# Shaping a minibinder for a MafI family immunity protein

Let's begin with a glutamate. It sits on a helix of our target, a MafI family immunity protein from Bacillales, and the starting binder gathers tyrosine and arginine side chains around it.

Here is the target sequence: MYPNQSQNIIRIVKETSGMPKKDMDIIFELLDHNEWGVALEHLCSTIIEERIIIQRDVFEAIKKIGELMEMDPNIWSQLIHLIQ

And here is the starting minibinder, 73 residues long: MSRRLAFLENLSREELRLYRRARRQYIEAYLRYVRLKGSRRASRGEVERAGRRVREAYSRYLFVRNYLGELHQ

Folding the sequences together gives this model.
């Protein structure tokens, strides 16, 4: 059982400039249902799809959560190509 | 080595549309499943069917993502 990641993911969403409102709403609904893994996956997929440029500290925060929850690294690995 | 992982930056409009569609189908299936699972009105069969649709949609999404990755690197 993992510690609650909702606040950490909310913080990342707020630090990710250019996130579409529709996708933010989806992430927040998933977090309301304690679906932290799927929320993080959707966050990463949205960054990739929208080609959002992120700061390294945002990438490291995503990586840290994904590693803590023992998620497939392929979920966030491609984000390294979007770091400013 | 890491050039392979840049493939999504190079997607055409059509390829991005394919990727977006697969991803949206997955997340919509997942949200429906979660809503049903939390509902007092949903039958066990409804929840099970929604769960299967999530797994099918996720498999299609992974297939599309991997296919586009191979095309671009």
């Amino acid at each position: 059982m993992y510690p609650n990641q909702s606040q950490n993911i909310i913080r990342i969403v707020k630090e990710t400039s250019g996130m579409p409102k529709k996708d933010m709403d989806i992430i927040f609904e998933l977090l309301d249902h304690n679906e932290w893994g799927v929320a993080l996956e959707h966050l990463c997929s949205t960054i990739i799809e929208e080609r959002i440029i992120i700061q390294r500290d945002v990438f490291e925060a995503i990586k840290k959560i994904g590693e803590l929850m023992e998620m497939d690294p392929n979920i966030w690995s491609q984000l390294i190509h979007l770091i400013q | 080595m890491s050039r392979r992982l840049a493939f999504l930056e190079n997607l055409s409009r059509e390829e991005l549309r394919l990727y977006r569609r697969a991803r949206r189908q997955y997340i919509e299936a997942y949200l429906r499943y979660v809503r049903l699972k939390g509902s007092r009105r949903a039958s066990r069969g409804e929840v099970e069917r929604a769960g299967r649709r999530v797994r099918e949609a996720y498999s299609r999404y992974l297939f599309v993502r991997n296919y586009l990755g191979e095309l671009h690197q």

Every structure and binding effect we discuss is predicted by computer, and none is measured.

That glutamate is the target's E49. The binder's first helix runs past it, over the target's H42, I26, V38 and L30, toward the acidic E29 and E35. The binder's N-terminal loop lies by the target's I48 and H81. Each trial makes changes to the best binder so far, which we'll call the template, and is compared with it.

## Trial 1: R20->N

It would seem that R20->N leaves predicted affinity for the target lower. In the binder's first helix, R20 forms a salt bridge with target E49. Asparagine still touches that glutamate but has no charge to pair with it, and the binder shifts. The lost attraction is the likely cost, so we keep arginine.

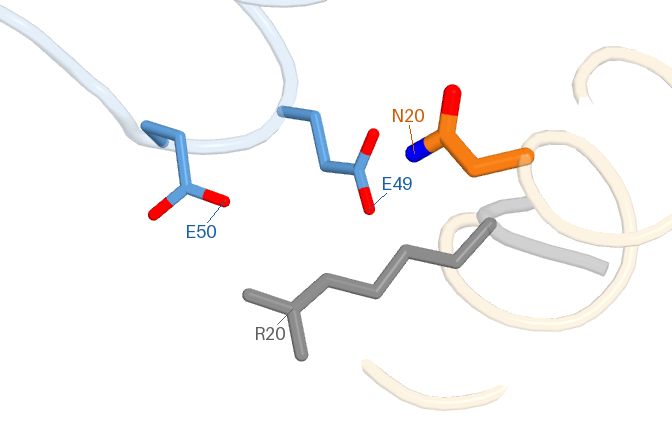
R20->N beside target E49 and E50, with the old side chain gray, the new one orange and target residues blue. Throughout, dashed lines are the polar contacts of just the one model drawn; the text counts only contacts that most of the models share.

## Trial 2: A6->S + L8->I + V34->K

For A6->S + L8->I + V34->K, the model expects binding to fall sharply. In the loop, serine only grazes the target, and position 8 trades its nonpolar contact with target I48 for a backbone hydrogen bond to Q78. On the helix, lysine retains target H33 but loses E35. The binder moves, and its R23 loses the salt bridge to target E49. We can't assign the damage to any single change.

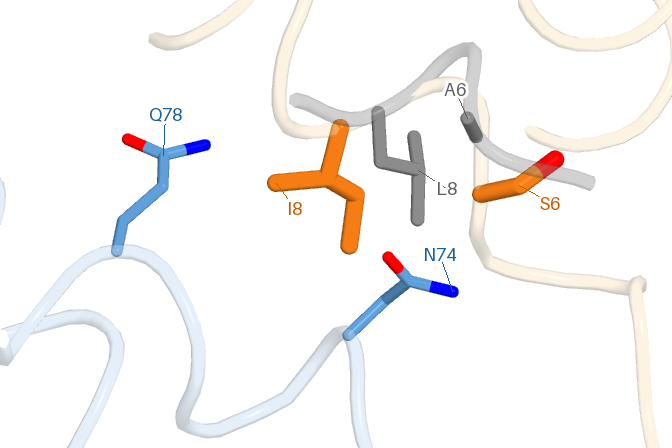
L8->I and A6->S near target N74 and Q78, with the old binder laid onto the new pose.

## Trial 3: R20->K + I27->F

Computationally, the binder carrying R20->K + I27->F binds much less well than the template. Lysine keeps the positive charge, yet the salt bridge to target E49 disappears. Midway along the helix, phenylalanine keeps target H42 but exchanges I26 for V38 and E41. Lysine's shorter reach, the ring's bulk, or both may be responsible.

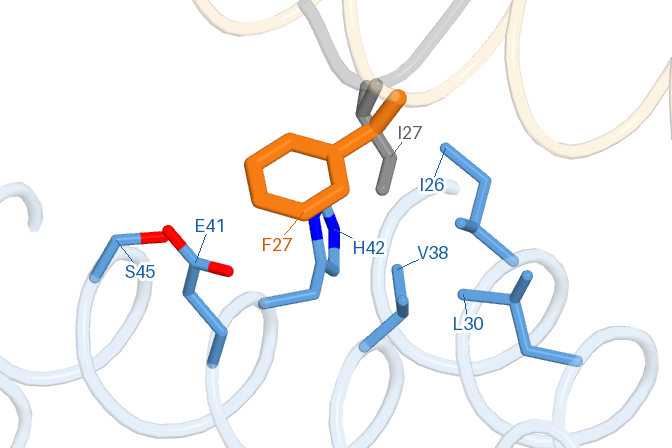
I27->F among target I26, V38, E41 and H42.

## Trial 4: I27->R

The binder with I27->R is a far weaker predicted hit than the template. Isoleucine nestles against target I26 and H42, whereas the arginine variant cannot be placed reliably, leaving no new contacts to read. Presumably this largely nonpolar patch accommodates a long, charged side chain poorly.

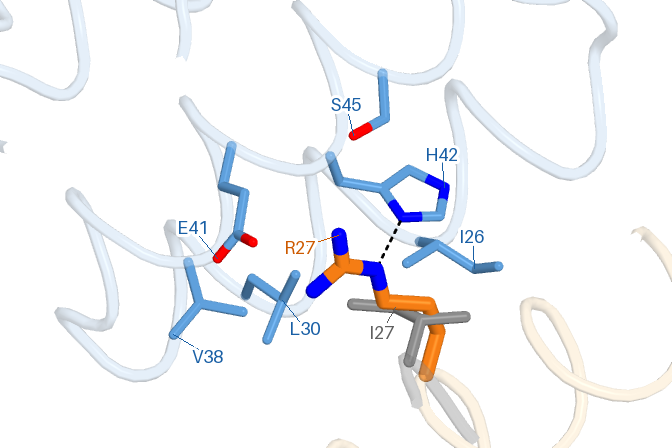
I27->R with target I26, L30, V38 and H42.

## Trial 5: V54->A + G69->A

It would seem that V54->A + G69->A leaves predicted affinity higher. Both positions are in the binder's second helix, and neither holds a lasting contact with the target, before or after. Elsewhere, binder R23 gains a hydrogen bond to target S45. Alanine favors a helix more than valine or glycine does, so a steadier fold is plausible, though the contacts don't establish it. We carry both changes forward.

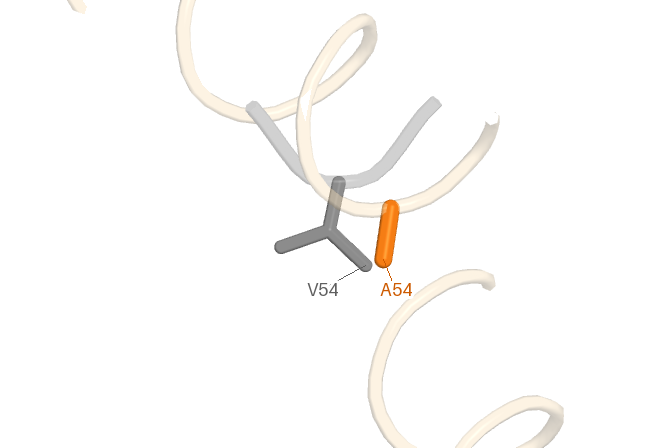
V54->A, with no target residue close enough to be drawn.

## Trial 6: L5->E + R24->E + V34->L

For L5->E + R24->E + V34->L, the model expects binding to fall. Binder R24 sits near the like charge of target K22, but also pairs with D23, so glutamate, which bridges to K22, swaps partners. Meanwhile, position 5 loses target H81 and position 34 loses target E35. As the pose shifts, binder I27 leaves target H42, and binder K37 parts from target E35. Together, these losses appear to outweigh any relief of repulsion.

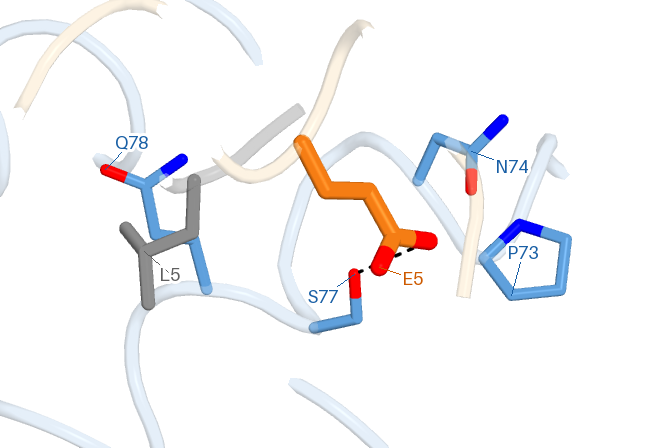
L5->E near target N74, S77 and Q78, with the old binder laid onto the new pose.

## Trial 7: L5->S + I27->L

Computationally, the binder carrying L5->S + I27->L compares very unfavorably with the template. The small serine gives up leucine's contact with target H81. Leucine at 27 still meets target I26 and H42, but farther along, binder Y30 loses target V38 and binder V34 loses target E35. Different branching may reseat the helix, though we can't separate that from the loop change.

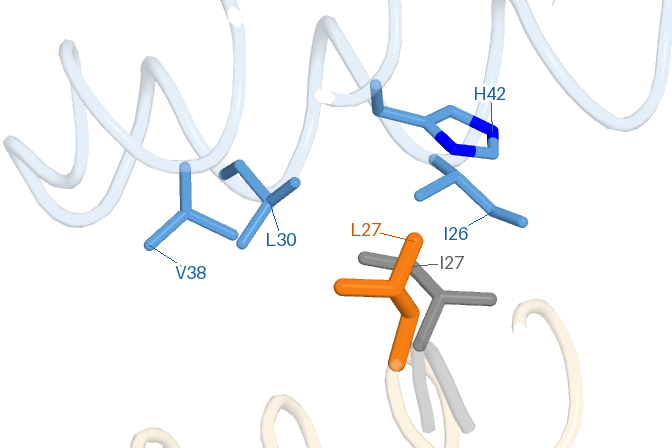
I27->L against target I26, L30, V38 and H42.

## Trial 8: Y30->H

With Y30->H, we get a much weaker predicted hit than the template. On the first helix, tyrosine lies against target L30, E35 and V38 and hydrogen-bonds to E35. Histidine preserves all of this except the contact with L30. The smaller, more polar ring probably covers that nonpolar surface less well.

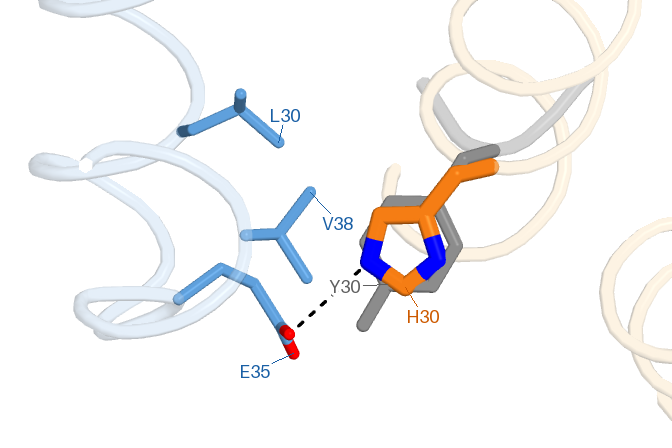
Y30->H beside target L30, E35 and V38.

## Trial 9: R23->S + R24->W + R35->Y

It would seem that R23->S + R24->W + R35->Y leaves modelled affinity far lower. In the template, these first-helix arginines pair with target E49, D23 and E29, respectively. The variant has no dependable pose. Stripping so much positive charge from opposite an acidic surface is a reasonable explanation, but the individual costs are unknown.

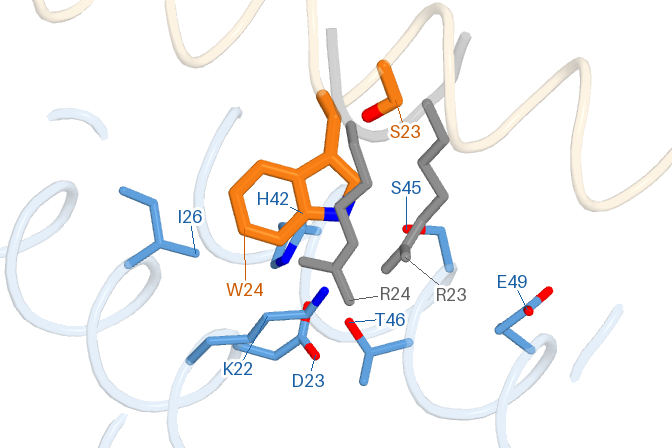
R24->W and R23->S near target K22, D23, S45, T46 and E49.

## Trial 10: L5->G + L31->F + Y58->H

For L5->G + L31->F + Y58->H, the model expects binding to drop steeply. Beforehand, binder L5 touches target H81, binder L31 fits among target I26, E29 and L30, and binder Y58 hydrogen-bonds to target E41. Afterward, the binder's placement is uncertain. Glycine could loosen the loop, phenylalanine could crowd its patch, and histidine could fall short of the glutamate.

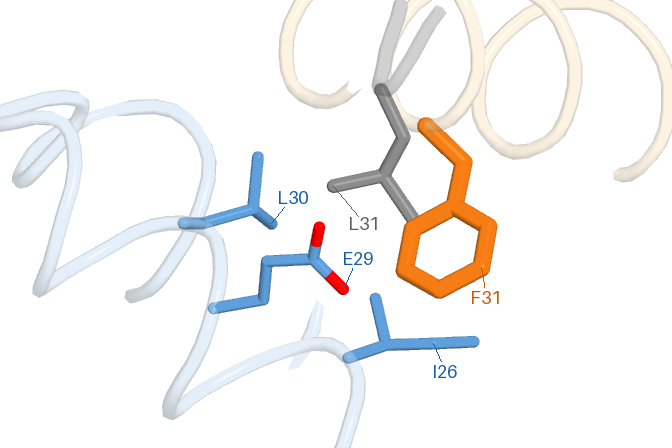
L31->F with target I26, E29 and L30.

## Trial 11: R23->M

Computationally, the binder carrying R23->M binds less well than the template. Arginine hydrogen-bonds to target S45 and T46 and forms a salt bridge with E49. Methionine is long but lacks that charged tip, and rests against target E41 instead. The binder shifts, its L8 losing target I48 and its Y30 losing target L30 and V38. This suggests that R23 helps position the whole interface.

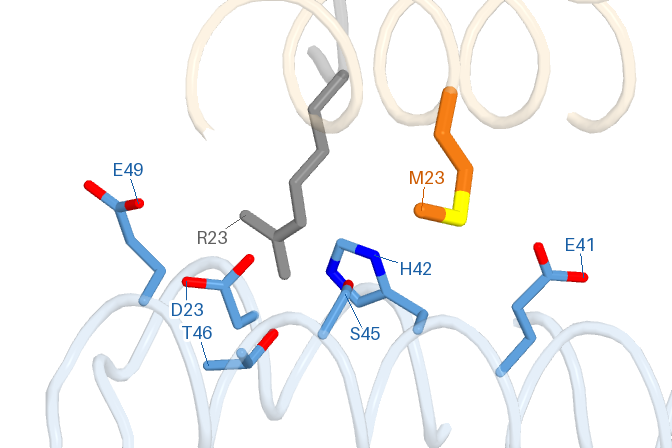
R23->M among target E41, S45, T46 and E49.

## Trial 12: E9->D + Y26->R + Y30->H

The binder with E9->D + Y26->R + Y30->H is a stronger predicted hit than the template. In the loop, glutamate only brushes target R51, while aspartate forms a salt bridge with it. On the first helix, Y26 skims target V38 and E41, while arginine lies along V38 and pairs with E41. Binder R65 now bridges to that glutamate too.

Histidine again gives up target L30. Since it is predicted to hurt on its own, the new charge pairs may be compensating. All three changes enter the template.

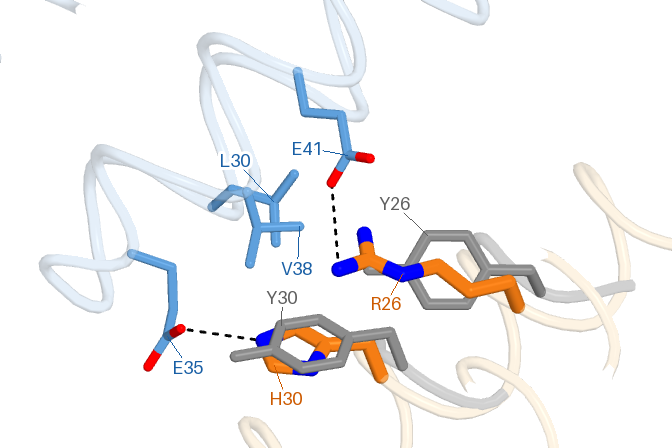
Y30->H and Y26->R beside target L30, E35, V38 and E41.

## Trial 13: R26->Y

It would seem that R26->Y leaves predicted affinity much lower. The restored tyrosine hardly reaches target V38 and E41, and the salt bridge from this position is gone. Notice that this reversal isolates one of the previous changes: with binder D9 and H30 present, arginine matters greatly, probably because its stem suits the valine and its tip the glutamate. R26 stays.

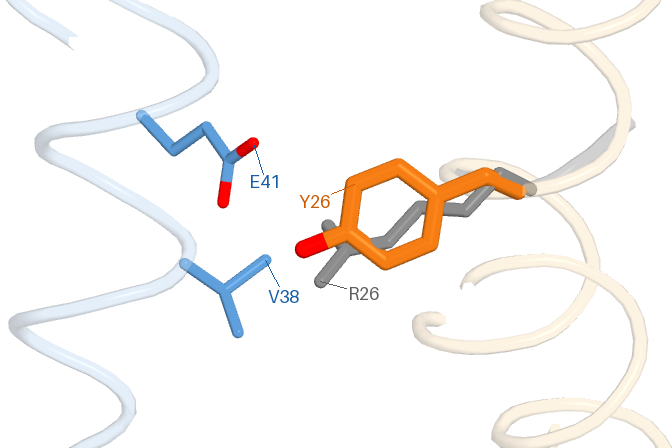
R26->Y next to target V38 and E41.

## Trial 14: L8->Y

For L8->Y, the model expects binding to hold about level. Tyrosine keeps this loop position against target I48 and also reaches E49. There seems to be room for a larger side chain, but the added contact brings no clear benefit, and the template retains leucine.

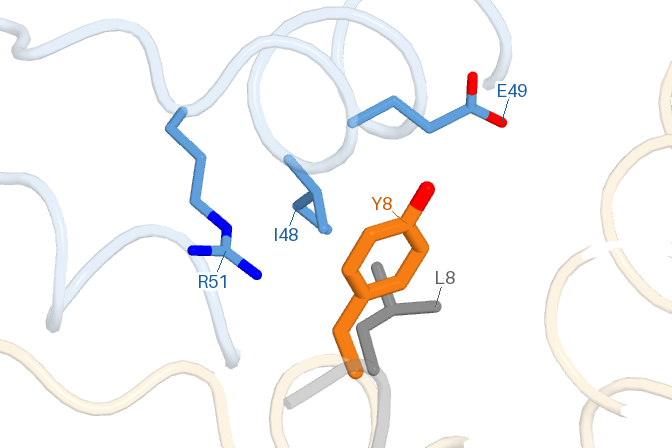
L8->Y near target I48, E49 and R51.

## Trial 15: A6->L

Computationally, the binder carrying A6->L binds better than the template. Alanine offers only a backbone hydrogen bond to target Q78, whereas leucine spreads across Q78, H81 and L82. Binder F7 takes over the hydrogen bond, and binder L8 reaches target E49, although binder L5 loses target R51. The larger nonpolar side chain probably anchors the loop, and we carry it forward.

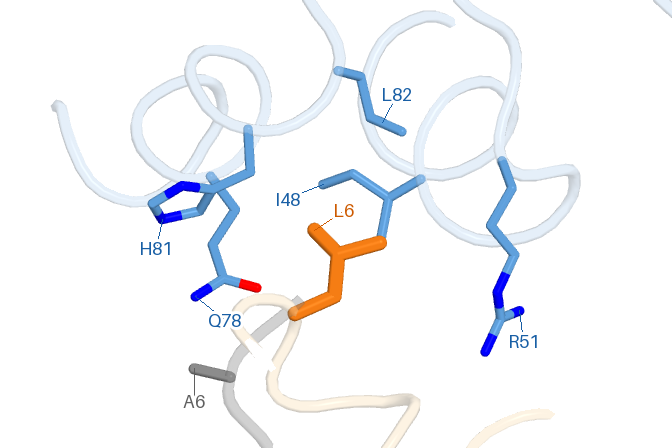
A6->L against target Q78, H81 and L82.

## Trial 16: Y58->E

With Y58->E, we have a far weaker predicted hit than the template. From the second helix, tyrosine leans on target E41 and hydrogen-bonds to it. No trustworthy pose emerges for the variant. Glutamate removes the ring and its hydroxyl and would bring one negative charge toward another, which likely explains the result.

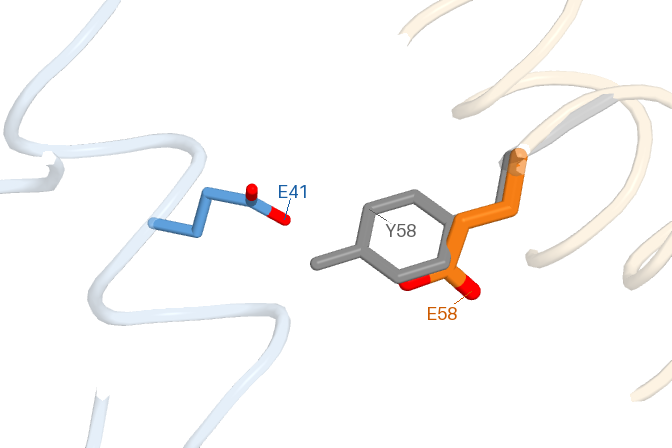
Y58->E beside target E41, with the variant laid onto the earlier design's pose.

## Trial 17: L6->V + I27->M + R35->K

It would seem that L6->V + I27->M + R35->K leaves computed affinity far lower. The shorter valine loses target H81 and L82, making just a backbone hydrogen bond to Q78, and binder F7 lets go of that glutamine. Methionine keeps target H42 but trades I26 for V38. Lysine preserves the salt bridge to target E29, so suspicion falls on the other two changes, though neither is isolated.

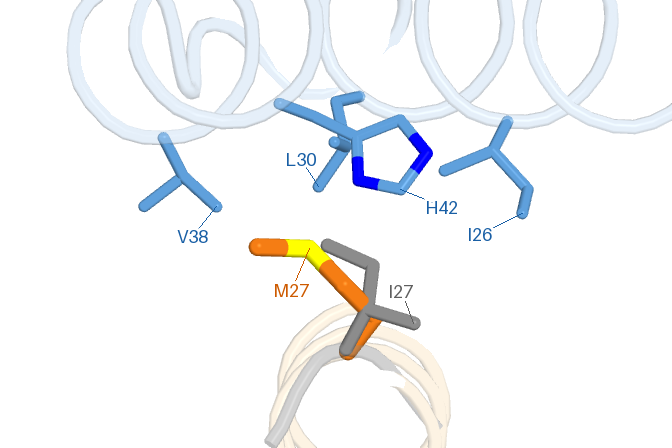
I27->M among target I26, L30, V38 and H42.

## Trial 18: L6->M + R23->P + V34->L

For L6->M + R23->P + V34->L, the model expects binding to fall a long way. Methionine finds no stable partner. Proline abandons arginine's bonds to target S45, T46 and E49 and may distort the helix; a turn away, binder I27 loses target I26. Leucine at 34 retains target H33 and E35. Both the loop change and the proline could contribute, and the template stands.

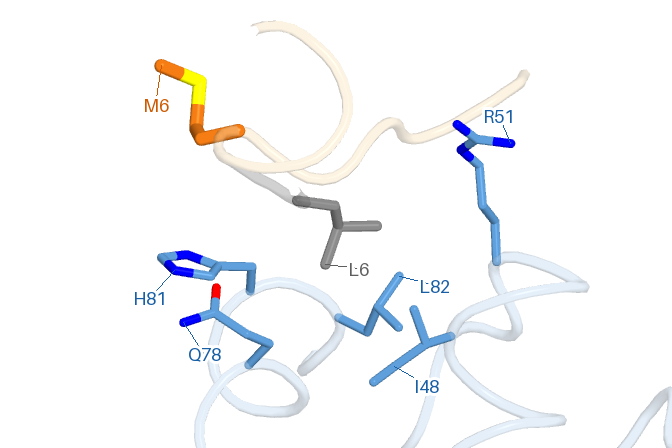
L6->M near target Q78, H81 and L82.

## The resulting design

Our overall best comes from trial 15. It carries A6->L + E9->D + Y26->R + Y30->H + V54->A + G69->A, has a confidently modelled interface, and is predicted to bind far better than the start.

Here is its sequence: MSRRLLFLDNLSREELRLYRRARRQRIEAHLRYVRLKGSRRASRGEVERAGRRAREAYSRYLFVRNYLAELHQ

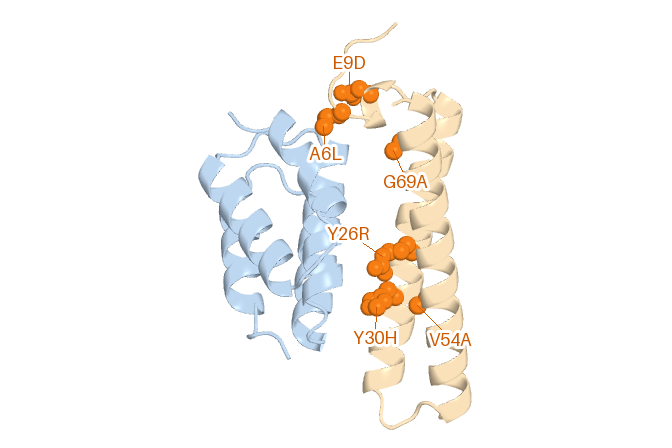
The whole final complex, with the target pale blue, the binder pale orange and side chains that differ from the start as orange spheres.

## What this target wants from a binder

So what should you take away? The predictions favor a helix that presents arginines to the target's glutamates. Single changes support binder R20 and R23 at target E49, with R23 also bonding to target S45 and T46, and binder R26 at target E41. The binder's Y58 and R65 join in at that same glutamate, while its R35 and K37 pair with target E29 and E35.

Amid those charges, the predictions favor keeping compact nonpolar side chains: binder I27, L31 and V34. Every variant replacing I27 fares much worse, although only arginine is tried alone. Binder position 30 carries a ring that can hydrogen-bond to target E35, with tyrosine preferred in the direct comparison, even though the final design has histidine.

In the binder's loop, they favor leucine at 6 against target Q78, H81 and L82, and accept leucine or tyrosine at 8 against target I48. Aspartate at 9, facing target R51, and the second-helix alanines belong to favorable combinations, but their separate effects are untested.

Finally, the predictions advise against removing the arginines that face glutamates, putting charge at binder position 27, or setting an acid opposite target E41. More tentatively, they discourage shrinking the loop's leucines or placing proline in the binding helix.